# Editing a minibinder against MraZ

The target is the transcriptional regulator MraZ from Thermoanaerobacter pseudethanolicus.

Target sequence: MLMGQYEHTIDAKGRVIIPAKFRGELGDRFVLTKGLDNCLFVYSLEEWKNIEAKLKTLPLTKKDARAFTRFFLAGAVECEIDKQGRILIPANLREHAKIEKDVIFIGVSTRVEIWSKEVWEEYSNNTDVSFEEIAEHLDELNI

Starting binder sequence: SEERRRELRALLRYLQRLQIRAKRRVARLARKGRKSEGQHVAYGFSVFEVITYGEHIASTVAALRQ

Structure prediction before any mutation:
Amino acid sequence: MLMGQYEHTIDAKGRVIIPAKFRGELGDRFVLTKGLDNCLFVYSLEEWKNIEAKLKTLPLTKKDARAFTRFFLAGAVECEIDKQGRILIPANLREHAKIEKDVIFIGVSTRVEIWSKEVWEEYSNNTDVSFEEIAEHLDELNI
Amino acid sequence: SEERRRELRALLRYLQRLQIRAKRRVARLARKGRKSEGQHVAYGFSVFEVITYGEHIASTVAALRQ
Repeated sequence: MLMGQYEHTIDAKGRVIIPAKFRGELGDRFVLTKGLDNCLFVYSLEEWKNIEAKLKTLPLTKKDARAFTRFFLAGAVECEIDKQGRILIPANLREHAKIEKDVIFIGVSTRVEIWSKEVWEEYSNNTDVSFEEIAEHLDELNI
Repeated sequence: SEERRRELRALLRYLQRLQIRAKRRVARLARKGRKSEGQHVAYGFSVFEVITYGEHIASTVAALRQ
């Protein structure tokens, strides 16, 4: 299970270190794609196969399924980690995520999320879902 | 370990926030009779998110109960 938050910097060529904590589960090759928010999603090749299969079973009309699948798959690139533990984030994906220098990596169960630090701080401070609503759901789980 | 349990609780709070937001987006977009291309993308993505976050929430709760 991928967990935790790590900070790194991207270089002028668009390369960034993948946190060592995540490399075992991600492997040497993995898939990078767009999130709906201004962030990127990272999947191991194994998890990506599960995602592709799941896309076929979503309870969506053909129109919704085609639009989402095109966005998600057309934005996807396969990345290979180099000997220094870095990947190249393509310019179009950096633009989508508004990444310039400081990058946050977040483990989210079976995926990694990549955020610009500035976007992440704004996103994580958003109050559209209250603490009370989240706490109520946690209480219902008896955790 | 105590650190692992703290990380799992943080992950659970994050996933619940994301699922609540995704559910709200699904409800909002479901009411539209005609959608733009971007709204079709957002609807499909949000349904995918509701389902996948639900699965991740369940696995995170299971890990906390061990």

All structures and binding outcomes here are computational estimates, and none has been measured.

## Helix 1 beside the target's D128 loop

With the starting binder as the parent sequence, what does R24N in helix 1 do?

Prediction: The edit is expected to be harmless. Asparagine gives up arginine's salt bridge with target E133 and its hydrogen bond to the target D128 backbone, which suggests that these links contribute little. The parent sequence stays.

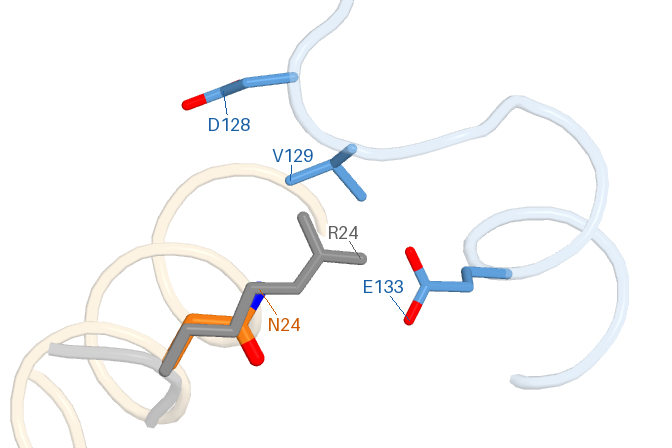
R24N near target D128, V129 and E133, with the old side chain gray, the new one orange and target residues blue. Here and below, any dashes link polar atoms that lie close in one sampled model; a bond that most other predictions lack is treated as absent in the text.

How does R21G, a turn earlier in the helix, fare?

Prediction: Binding is predicted to stay about level. Glycine only grazes target V129, losing salt bridges with target D37 and D128 and a hydrogen bond to target Y123. These links appear dispensable in this parent sequence, which remains unchanged.

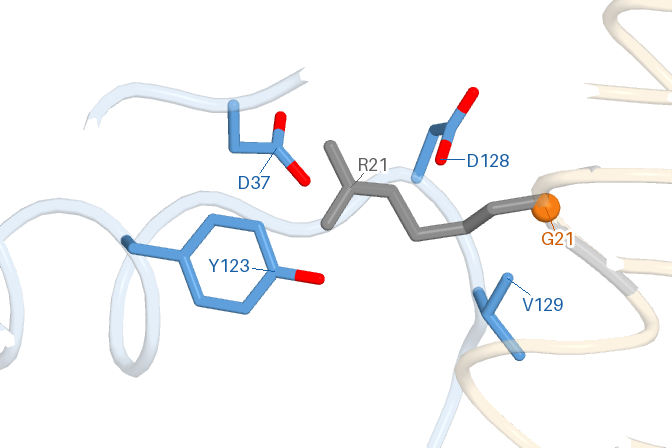
R21G with target D37, Y123, D128 and V129.

What if the edit is R21P instead?

Prediction: This too is predicted to be harmless. Proline rests against target V129 in place of arginine's polar contacts, and binder R25 leaves target L36. Proline often disrupts helices, but no clear cost shows here. R21 is retained.

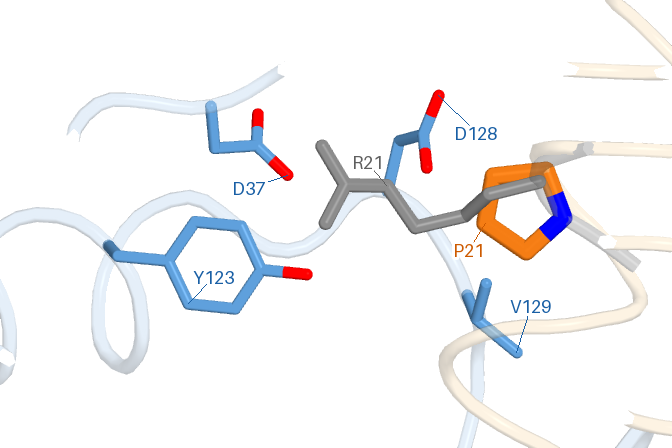
R21P beside target D37, Y123, D128 and V129.

## Nonpolar contacts along both helices

In helix 2, F45Y adds a hydroxyl to an aromatic ring. What follows?

Prediction: The mutant is expected to bind much like the parent sequence and is not kept. Both rings nestle among target G35, L36, F41, F68, F71 and F72, and tyrosine adds a hydrogen bond to the target K34 backbone. That bond may only repay the cost of taking the hydroxyl out of water.

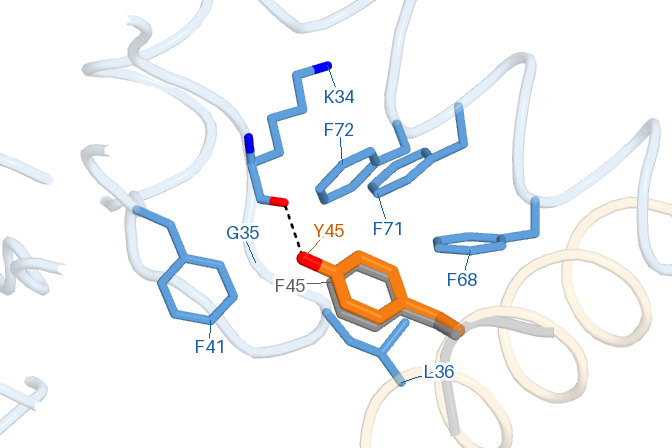
F45Y among target K34, L36, F41, F68, F71 and F72.

What comes of L11S, which puts a small polar residue in helix 1?

Prediction: Little change in binding is expected. Leucine lies against target M1, M3, V108 and S109, whereas serine has no lasting partner. New contacts may compensate: binder L15 meets target V108, and binder R34 pairs with target D64. L11 stays.

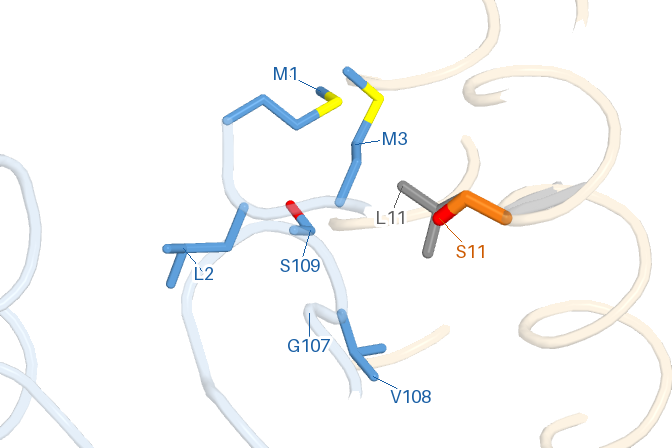
L11S near target M1, M3, V108 and S109.

How does V61Y, near the end of helix 2, compare?

Prediction: The edit is predicted to be neutral and is set aside. Valine touches target L141 and I143, and the bulkier tyrosine keeps only I143. Binder R65 loses its hydrogen bond to the target L141 backbone while binder Q19 gains one to target H137, so gains and losses may balance.

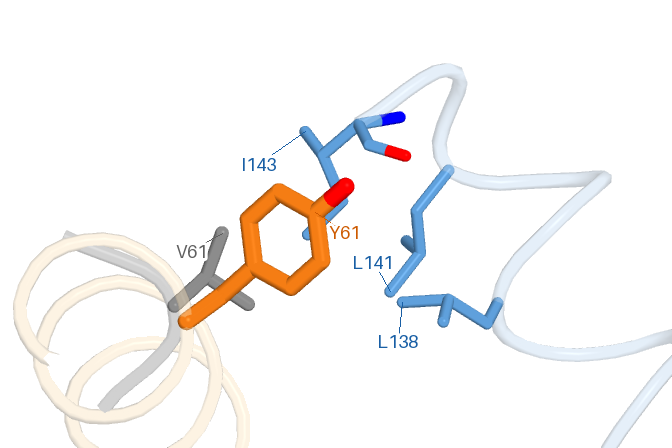
V61Y with target L138, L141 and I143.

What does E49L do in the middle of helix 2?

Prediction: It is predicted to boost binding. Glutamate scarcely reaches target L36 and F41, while leucine packs against both. A nonpolar side chain probably suits this greasy patch better than a charge that prefers water. This mutant becomes the parent sequence.

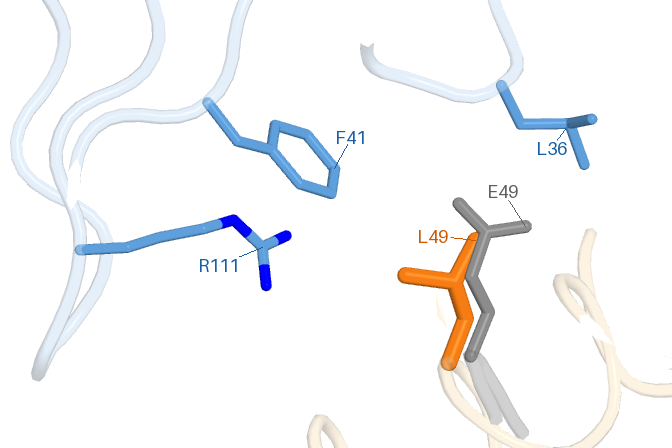
E49L beside target L36, F41 and R111.

With binder L49 in place, what is the effect of V41L in helix 2?

Prediction: The edit is expected to be harmless. Leucine keeps valine's contacts with target A67 and F71 and also reaches target F68. Valine seems to cover this patch adequately, and it stays.

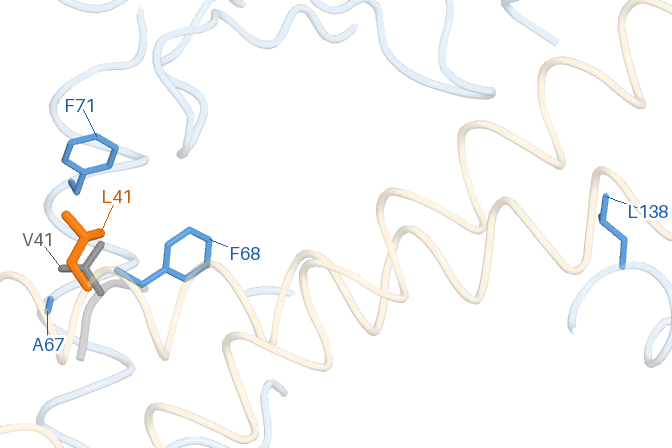
V41L near target A67, F68 and F71.

## Polar side chains and their neighbors

Back in helix 1, R21K exchanges one positive side chain for another. What happens?

Prediction: The mutant is expected to be a far weaker binder and is dropped. In this parent sequence, arginine packs against target Y123 and hydrogen-bonds to it. With lysine, the binder cannot be placed reliably on the target. The contacts do not explain this, since glycine and proline were tolerated here, although both were tried before E49L.

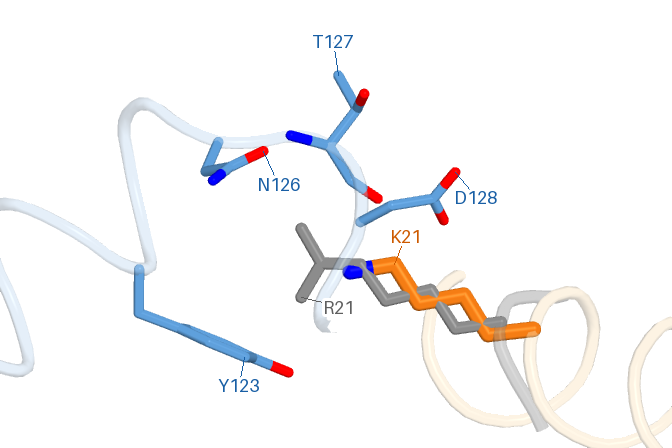
R21K laid onto the earlier design's pose, with target Y123, N126, T127 and D128.

How does H56M in helix 2 fare?

Prediction: This edit is predicted to be helpful. Histidine touches target S109 and hydrogen-bonds to target T110, while methionine touches only S109. Elsewhere, binder R17 and R21 gain hydrogen bonds to the target backbone at S124 and Y123, and binder R34 forms a salt bridge with target D64. The flexible side chain may let the binder settle better. M56 joins L49 in the parent sequence.

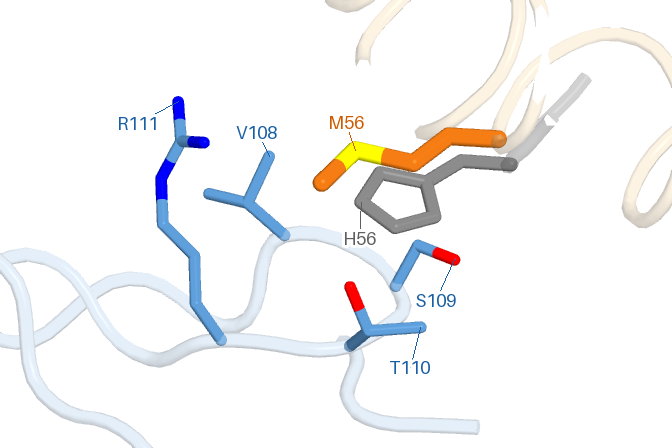
H56M with target V108, S109, T110 and R111.

What does reversing a charge in helix 1 with R24E do?

Prediction: Predicted binding is about the same. Glutamate merely brushes target D128, losing arginine's hydrogen bond there and its salt bridge with target E133. As with asparagine, the position seems undemanding. R24 remains.

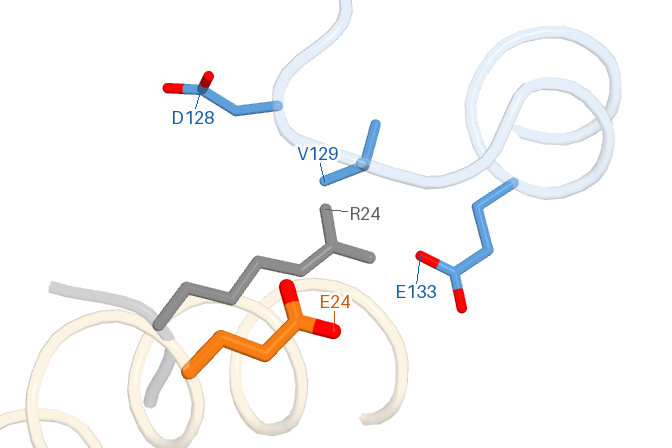
R24E near target D128, V129 and E133.

And Q16T, in the same helix?

Prediction: It is expected to be harmless. Glutamine leans on target H137, and threonine keeps that contact while adding target I134. The extra packing apparently counts for little, and the edit is not carried forward.

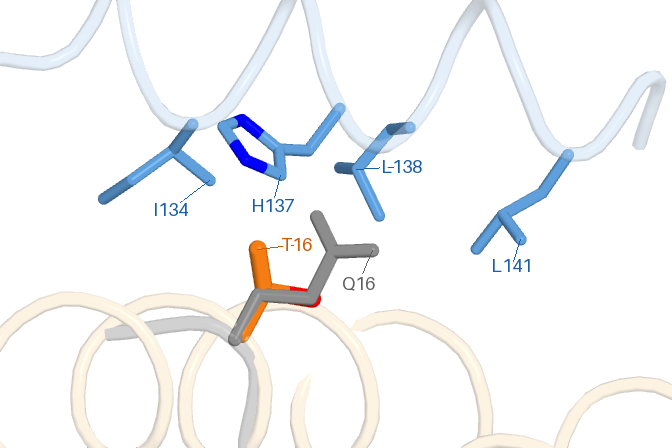
Q16T beside target I134, H137 and L138.

One turn along, how does I20H compare?

Prediction: The mutant is expected to be neither a stronger nor a weaker binder. Isoleucine sits against target V129 and H137, whereas the more polar histidine makes no consistent contact. That packing appears optional, though I20 stays.

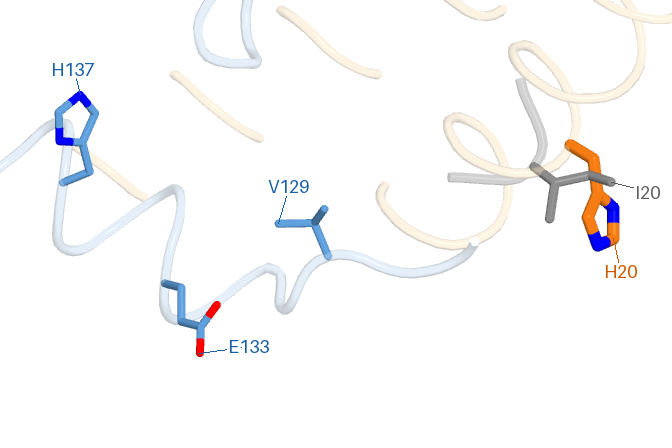
I20H with target V129, E133 and H137.

## Around target D64, V129 and Y123

What is the effect of H40P, early in helix 2?

Prediction: The edit is predicted to be harmful. Histidine packs against target K63 and hydrogen-bonds to target D64, while proline simply touches D64. Binder R17 and R21 also lose their hydrogen bonds to the target backbone at S124 and Y123. Lost bonds, strain from proline in the helix, or both could be responsible. H40 is retained.

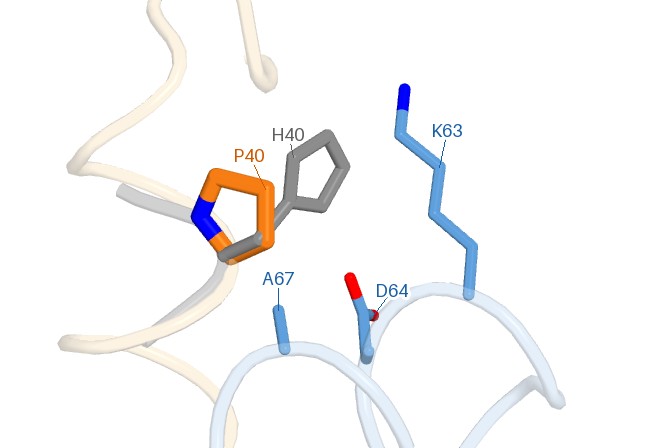
H40P near target K63, D64 and A67.

In helix 1, I20L moves a side-chain branch. What follows?

Prediction: No real shift in binding is expected. Leucine keeps isoleucine's contact with target V129 but not target H137, and binder R21 loses its salt bridge with target D128. This position again looks tolerant, and the parent sequence stands.

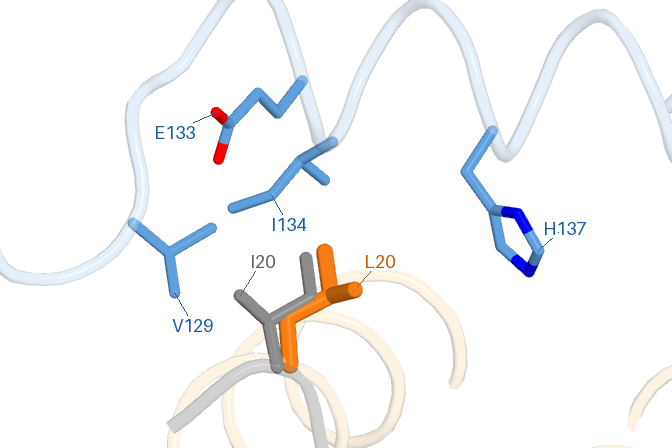
I20L beside target V129, E133, I134 and H137.

How does Y43K in helix 2 fare?

Prediction: It is predicted to be harmless. Tyrosine lies against target L60 and D64. Lysine leaves L60 and forms a salt bridge with D64, while binder R34 loses its own bridge to that residue. This may be an even trade, and Y43 stays.

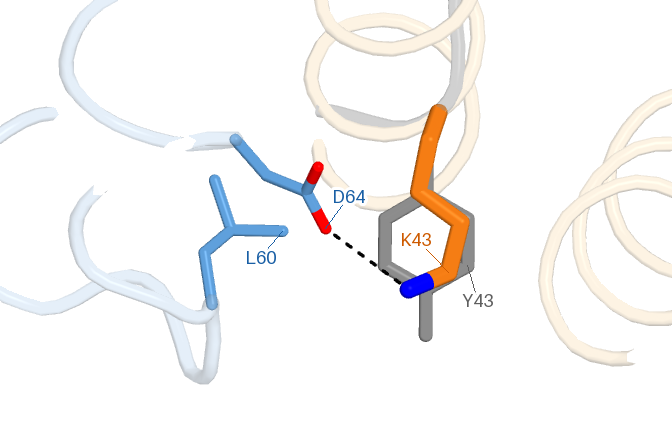
Y43K with target L60 and D64.

What does L18E, which adds a negative charge to helix 1, do?

Prediction: The mutant is expected to be a stronger binder. Leucine only packs against target Y123, while glutamate both packs and hydrogen-bonds there. Binder Y14 also gains contact with target I106. These gains may outweigh the nearby like charge of target D37 and the loss of other links, including binder R25's salt bridge with D37. The edit is carried forward.

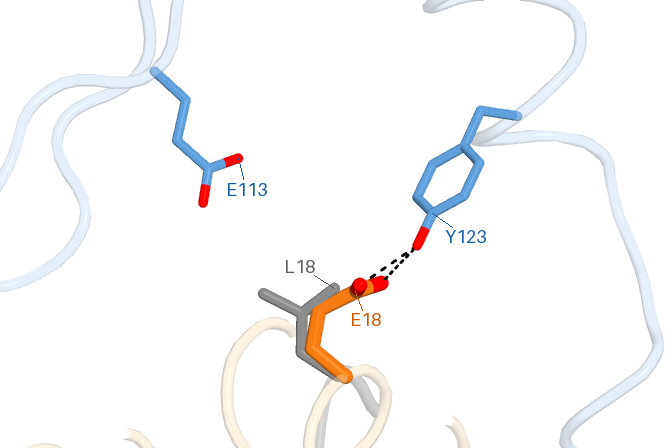
L18E near target E113 and Y123.

## The whole interface

The best design combines E49L, H56M and L18E, and is predicted to be a far stronger binder than the start, with a confidently modelled interface.

Final binder sequence: SEERRRELRALLRYLQREQIRAKRRVARLARKGRKSEGQHVAYGFSVFLVITYGEMIASTVAALRQ

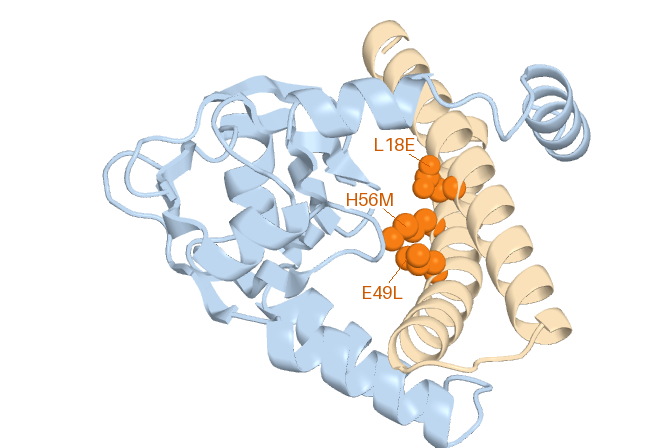
The final complex, with the target pale blue, the binder pale orange and the side chains from L18E, E49L and H56M as orange spheres.

The predictions favor nonpolar side chains where helix 2 meets the target's L36, F41, F68, F71 and F72: valine or leucine at binder position 41, an aromatic ring at 45, and leucine over glutamate at 49. Binder F48 also packs extensively here, as does binder Y14 near target V108 and W120, though neither is tested by an edit.

At the polar sites, they favor a hydrogen-bonding glutamate at binder position 18 beside target Y123, and methionine over histidine at 56 beside target S109. Binder positions 11, 16, 20, 24, 43 and 61 tolerate the single edits tried, without gain. The edits to avoid are H40P and, with binder L49 present, R21K, as both are predicted to diminish binding.